Mutational analysis of a nanobody designed against a Patescibacteria toxin

The target was a toxin from the Patescibacteria group: MDVQIDIKKVTIEFNEEKNLLLRETRGIGFEEAIKAINNGNILDDRQHKNIKKYPKQRIIVVKIKNYVYAIPYIFNQKKRSIFLKTVYPSRVFTKKYLK

The starting nanobody, numbered sequentially along its chain, was: QVQLVESGGGLVQPGGSLRLSCAASGFTFSSSPFRWIGWFRQAPGQGLEAVAAILGLFDYTYYADSVKGRFTISRDNSKNTLYLQMNSLRAEDTAVYYCAAFRGDPGTDNVRIDYWGQGTLVTVSS

Co-folded model of the target and the binder:
Amino acid sequence: MDVQIDIKKVTIEFNEEKNLLLRETRGIGFEEAIKAINNGNILDDRQHKNIKKYPKQRIIVVKIKNYVYAIPYIFNQKKRSIFLKTVYPSRVFTKKYLK
Amino acid sequence: QVQLVESGGGLVQPGGSLRLSCAASGFTFSSSPFRWIGWFRQAPGQGLEAVAAILGLFDYTYYADSVKGRFTISRDNSKNTLYLQMNSLRAEDTAVYYCAAFRGDPGTDNVRIDYWGQGTLVTVSS
Repeated sequence: MDVQIDIKKVTIEFNEEKNLLLRETRGIGFEEAIKAINNGNILDDRQHKNIKKYPKQRIIVVKIKNYVYAIPYIFNQKKRSIFLKTVYPSRVFTKKYLK
Repeated sequence: QVQLVESGGGLVQPGGSLRLSCAASGFTFSSSPFRWIGWFRQAPGQGLEAVAAILGLFDYTYYADSVKGRFTISRDNSKNTLYLQMNSLRAEDTAVYYCAAFRGDPGTDNVRIDYWGQGTLVTVSS
């Protein structure tokens, strides 16, 4: 079952089973990602590199403490909803955005 | 066709106030959740400086240190219009002011401007 959080008429959604897996395997889940978004710790919003396979996905790049995470997402403008696909730490983005 | 049209610039004495407006067409401020909508300025012979911005669908705001406490950014989503209230104006605020939609981290060199207007001139002089 997906979880919805309404922030100023914007709904942030994610798959709860994926969130549990992320927390078990990486110690971090979508709650930390949402907190970074709400705090304005956003470093970039990028097109997904594999446009042919993921034409509707973008990647929001966030800072959590002293490390950079990538969050693939889909935006439904009509519903004003953001569906988070996953969250992962990135050494490449950490070097790029935290100099 | 995306258009950003600035208005409200002019000549004002030091200590005075101006309110800039930016009317957007061809997109809405709500069309991307993580795109900034804001103001840049460029004084003669100088580079672009980010002045103030609002992050997409969120209320997180950015202000340059040189304008904090004097300038207030706001928006009216029903009119698709962005505003900059400039109070306590100084000669150093003299510049062409541009409304822009952009991604990245304002106030750093990590900024990618997607759209911007032709600008409106603000002159602060006695």

All structures and binding effects described here, however plausible, were computed rather than measured.

The first design carried Ser30→Asp in CDR1, and predicted binding was greatly improved over the start. Ser30 had only grazed target Phe75, Gln77 and Arg80, whereas the aspartate formed a hydrogen bond to Gln77 and a salt bridge with Arg80. Elsewhere, binder Arg103 gained a salt bridge with target Asp45, binder Arg112 hydrogen-bonded to that residue's backbone, and binder Leu55 lost contact with target Ile42. A carboxylate probably suited the neighboring amide and positive charge. This design became the current lead.

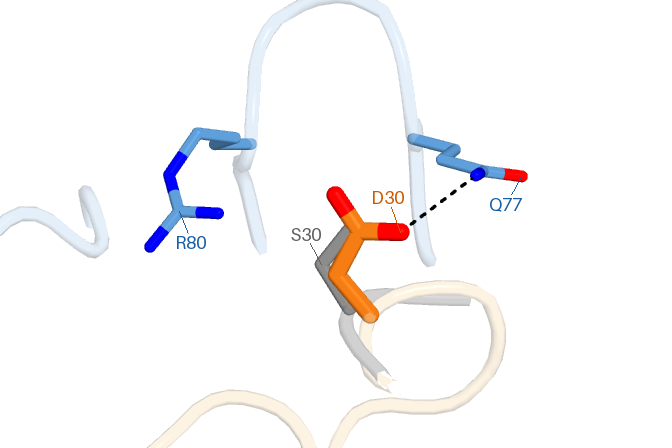
Ser30→Asp beside target Gln77 and Arg80, with the old side chain gray, the new one orange and target residues blue. Here and below, any dashes link polar atoms that lie close in one sampled model; the text follows the consensus of the predictions, so the two can differ.

Combining the reversion Asp30→Ser with Phe58→Leu in CDR2 was computed to be strongly unfavorable. In the current lead, Phe58 rested against target Val10, Ile37 and Ile82, but the variant could not be placed reliably on the toxin. Since serine at position 30 had already fared much worse than aspartate, any separate cost of the smaller leucine remained unknown.

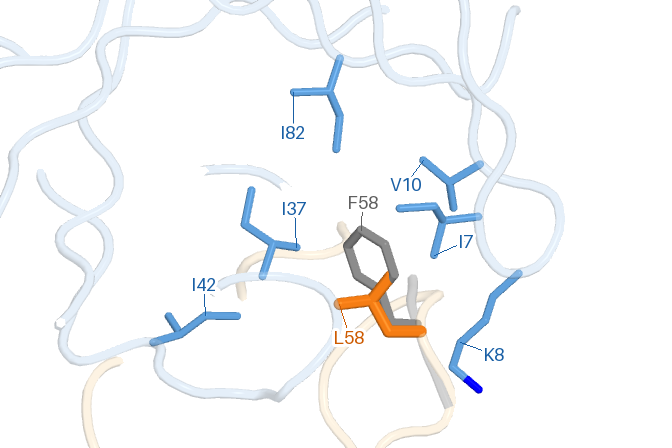
Phe58→Leu, overlaid on the earlier pose, near target Val10, Ile37 and Ile82.

The CDR2 mutations Leu57→Met and Phe58→Val together had a large negative predicted effect. Leu57 had lain against target Val10, Phe75 and Arg80, next to the nonpolar patch covered by binder Phe58. No dependable binding mode emerged. Valine may have been too short to cover that patch, although the flexible methionine could also have contributed.

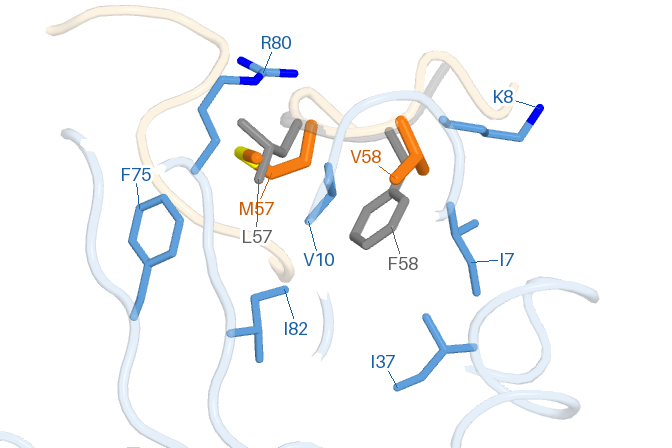
Leu57→Met and Phe58→Val, overlaid on the earlier pose, near target Val10, Ile37, Phe75, Arg80 and Ile82.

With Leu57→Glu alone, predicted binding was sharply reduced, and the arrangement of the complex became uncertain. Glutamate could in principle have paired with target Arg80, but placing a charge against target Val10 and Phe75 probably cost more than such pairing could return.

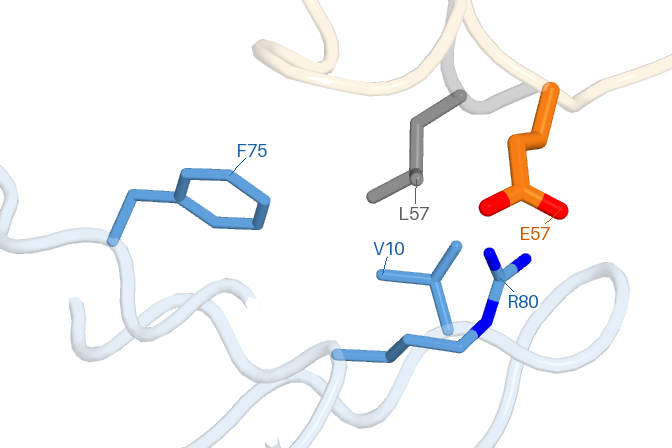
Leu57→Glu, overlaid on the earlier pose, near target Val10, Phe75 and Arg80.

Arg103→Lys in CDR3 left predicted binding essentially unchanged. The arginine's salt bridge with target Asp45 gave way to simple packing, and the lysine remained close to the like charge of target Arg58. The bridge therefore seemed to add little overall, perhaps because attraction and repulsion offset each other. The current lead kept arginine.

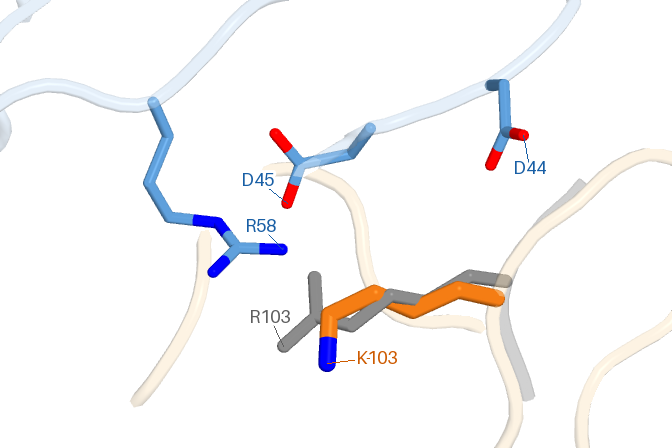
Arg103→Lys near target Asp44, Asp45 and Arg58.

A design with Arg112→Tyr in CDR3 was predicted to bind more weakly than the current lead. Arginine had formed a salt bridge with target Asp44 and a hydrogen bond to the Asp45 backbone, whereas tyrosine leaned on target Tyr97. Binder Arg103 switched its salt bridge from target Asp45 to Asp44 and moved away from Arg58. Binder Asn110 shifted its hydrogen bond from the backbone of target Leu43 to that of Tyr97, and binder Phe58 reached target Ile7. These new contacts apparently did not compensate for the disturbance.

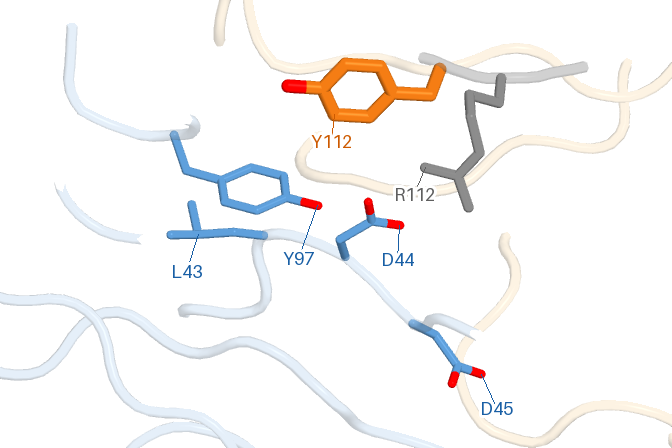
Arg112→Tyr near target Leu43, Asp44, Asp45 and Tyr97.

Arg112→Asn was computed to be roughly neutral and was not retained. The asparagine gave up both of the arginine's interactions and made no stable contact with the target. Those interactions thus appeared dispensable, suggesting that tyrosine's penalty came from its bulk or the accompanying rearrangement rather than the missing charge.

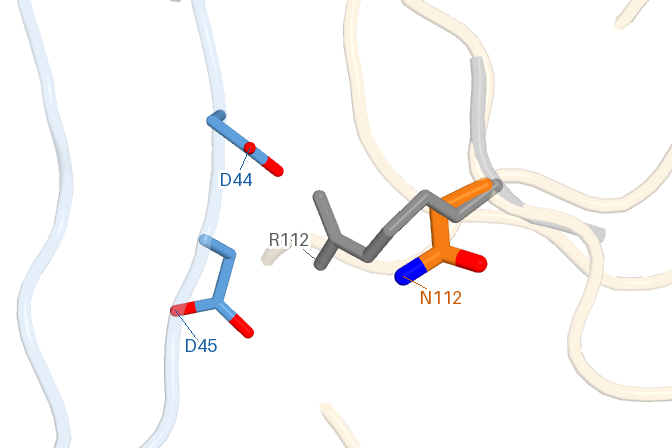
Arg112→Asn near target Asp44 and Asp45.

Pairing Phe34→Val in CDR1 with Arg103→His greatly reduced predicted binding. Phe34 had sat among target Ile37, Ile42, Asp45, Ile60, Tyr73 and Ile82, while binder Arg103 paired with that same aspartate. The variant had no trustworthy placement. Removing a large ring from this mostly hydrophobic site was a plausible cause, but its effect could not be separated from that of the histidine.

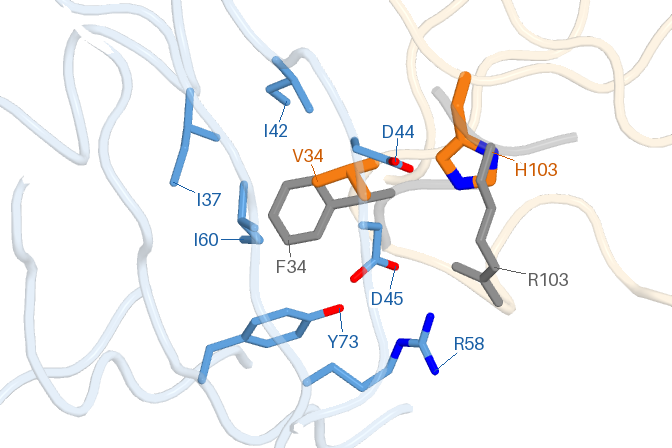
Phe34→Val and Arg103→His near target Ile37, Ile42, Asp45, Arg58, Ile60 and Tyr73.

The predicted effect of Pro33→Met in CDR1 was strongly negative. Proline had nestled against target Tyr73, Phe75 and Ile82, and methionine yielded no well-defined complex. Hydrophobicity alone seemed insufficient, perhaps because the compact proline ring also shaped the loop that presented binder Phe34.

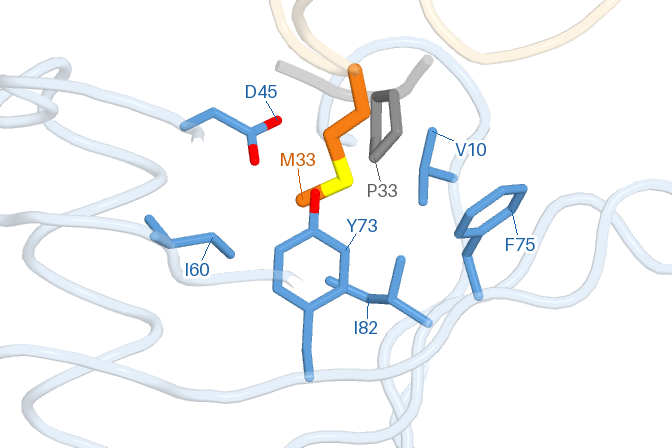
Pro33→Met near target Tyr73, Phe75 and Ile82.

A design carrying Pro33→Glu and Phe58→Gln was predicted to bind far more weakly, and its position on the toxin was unresolved. Both original residues had covered nonpolar surface, including target Ile82. Polar replacements were probably costly to bury there, though neither could be blamed individually.

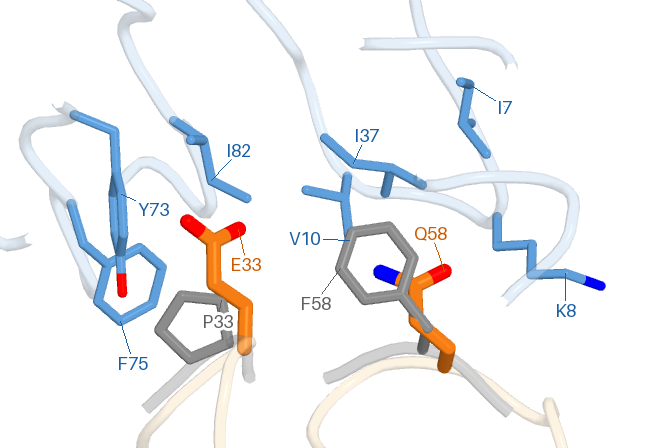
Pro33→Glu and Phe58→Gln, overlaid on the earlier pose, near target Val10, Ile37, Tyr73, Phe75 and Ile82.

Asp30→Asn together with Tyr60→Phe in CDR2 was computed to be highly unfavorable. The neutral asparagine lost the hydrogen bond to target Gln77 and the salt bridge with Arg80, retaining only glancing contacts much as serine had. Binder Phe60 touched target Ile37 and Asn38 as well as Gly40, the tyrosine's packing partner. The contacts pointed to the lost carboxylate, but a cost of removing the tyrosine hydroxyl could not be excluded.

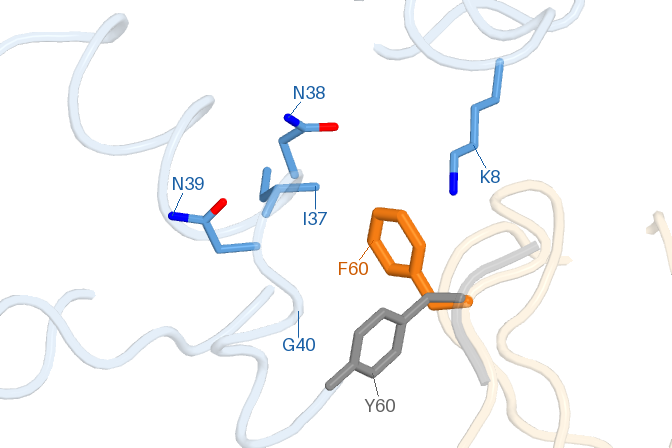
Tyr60→Phe near target Lys8, Ile37, Asn38, Asn39 and Gly40.

Predicted binding was also greatly reduced by Pro33→Thr, which gave no reliable model of the complex. Threonine is close to proline in size, so excess bulk was unlikely to be the only problem at this position. Proline's backbone constraint, or its fit against target Tyr73 and Phe75, better explained the substitutions tried.

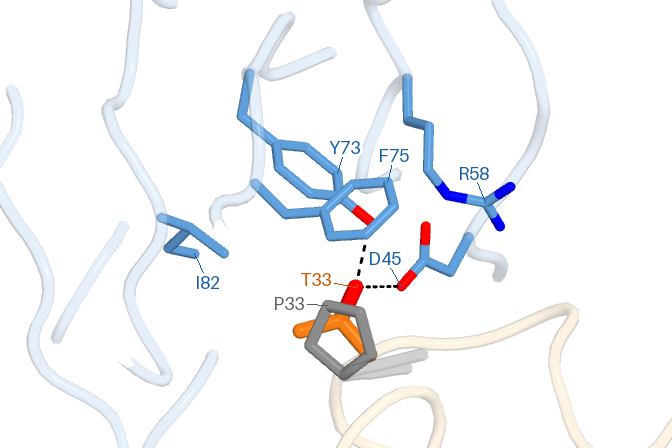
Pro33→Thr near target Tyr73, Phe75 and Ile82.

Leu57→Asn had a negative predicted effect, though a smaller one than glutamate. Asparagine still touched target Val10 but lost the leucine's packing against Phe75 and Arg80. Both results suggested that the site preferred a nonpolar side chain and tolerated a neutral amide better than a negative charge.

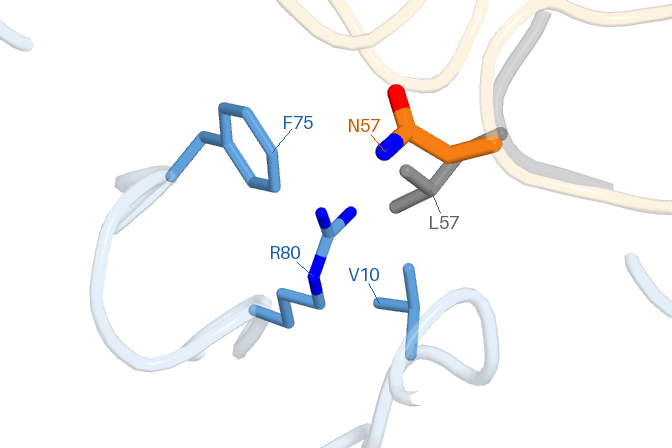
Leu57→Asn near target Val10, Phe75 and Arg80.

A design combining Ser31→Asp in CDR1 with Asp105→Arg in CDR3 was predicted to bind more tightly. Position 31 only brushed target Phe75 and Gln77, both before and after. Binder Arg105 kept the contact with target Leu43 and added a hydrogen bond to the Ile42 backbone, while the backbone of binder Gly104 gained one to target Asp44. Hydrogen bonds from binder Asp30 to target Gln77 and from binder Asn110 to the target Leu43 backbone were lost. A positive charge may have been better suited to the area around target Asp44 and Asp45, but neither mutation was tested alone. Both were carried forward, with Asp30, in what became the current lead.

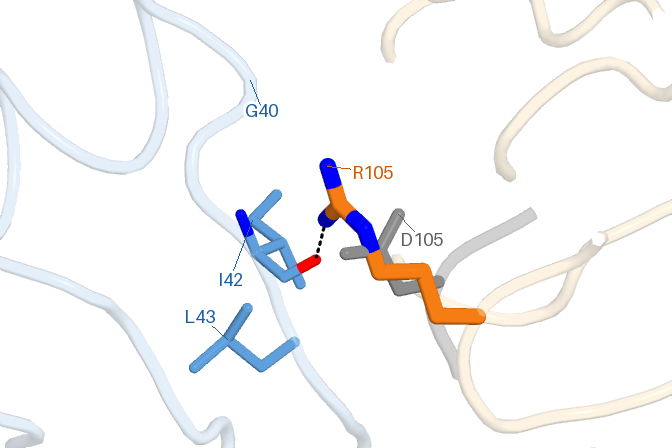
Asp105→Arg near target Gly40, Ile42 and Leu43.

On this background, Asp31→Asn with Phe34→Leu was computed to be strongly unfavorable. Position 31 remained peripheral. Leu34 kept contact with target Asp45, Ile60 and Tyr73 but no longer reached Ile37, Ile42 or Ile82. Binder Pro33 and Tyr60 also lost contact with target Tyr73 and Lys8, respectively, while binder Leu57 gained packing against target Arg80. An underfilled hydrophobic site was the likelier explanation, although the charge removed at position 31 may have mattered too.

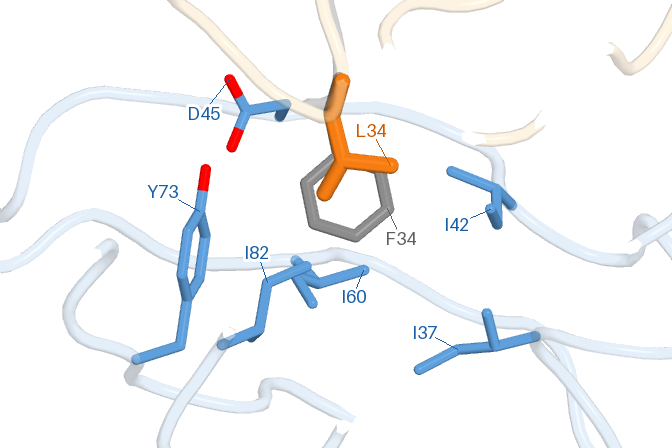
Phe34→Leu near target Ile37, Ile42, Asp45, Ile60, Tyr73 and Ile82.

With Leu57→Ile, predicted binding was about the same as for the current lead, and the mutation was not adopted. Isoleucine preserved the packing against target Val10 and Phe75, consistent with a nonpolar preference, and its backbone hydrogen-bonded to target Arg80. Binder Asp30 exchanged its salt bridge with target Arg80 for a hydrogen bond to Gln77, and binder Asn110 regained its bond to the target Leu43 backbone.

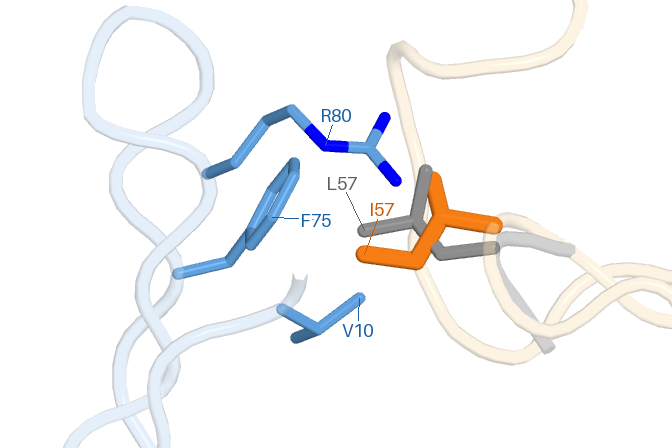
Leu57→Ile near target Val10, Phe75 and Arg80.

The best design overall carried Ser30→Asp, Ser31→Asp and Asp105→Arg. It was predicted to bind much more tightly than the starting nanobody, although its interface was modelled with only moderate confidence. Its sequence was: QVQLVESGGGLVQPGGSLRLSCAASGFTFDDSPFRWIGWFRQAPGQGLEAVAAILGLFDYTYYADSVKGRFTISRDNSKNTLYLQMNSLRAEDTAVYYCAAFRGRPGTDNVRIDYWGQGTLVTVSS

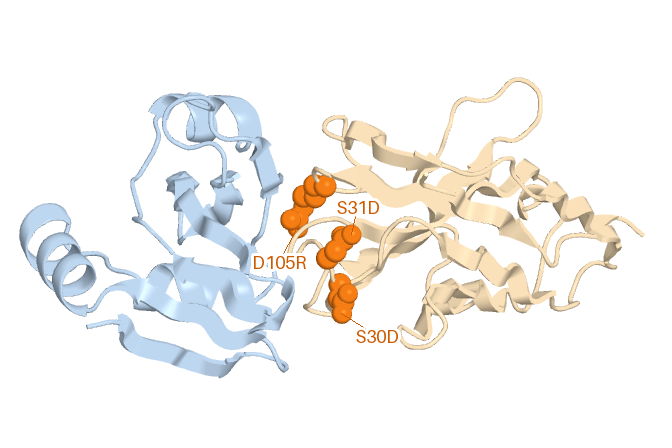
The final complex, with the target pale blue, the binder pale orange and the side chains that differ from the start shown as orange spheres.

Taken together, the predictions favored a hydrophobic core formed by binder positions 33, 34, 57 and 58, covering target Val10, Ile37, Ile42, Ile60, Tyr73, Phe75 and Ile82. They favored proline at 33, leucine or isoleucine at 57, and phenylalanine at 34 and 58, although those two rings were only ever replaced alongside other mutations. Around this core, the clearest preference was for aspartate at binder position 30, facing target Gln77 and Arg80. Binder Asp31 and Arg105 were favored as a pair, while the salt bridges of binder Arg103 and Arg112 each appeared dispensable. The predictions argued against replacing Pro33, shrinking the core aromatics, introducing polar or charged groups into the core, neutralizing Asp30 and placing tyrosine at position 112.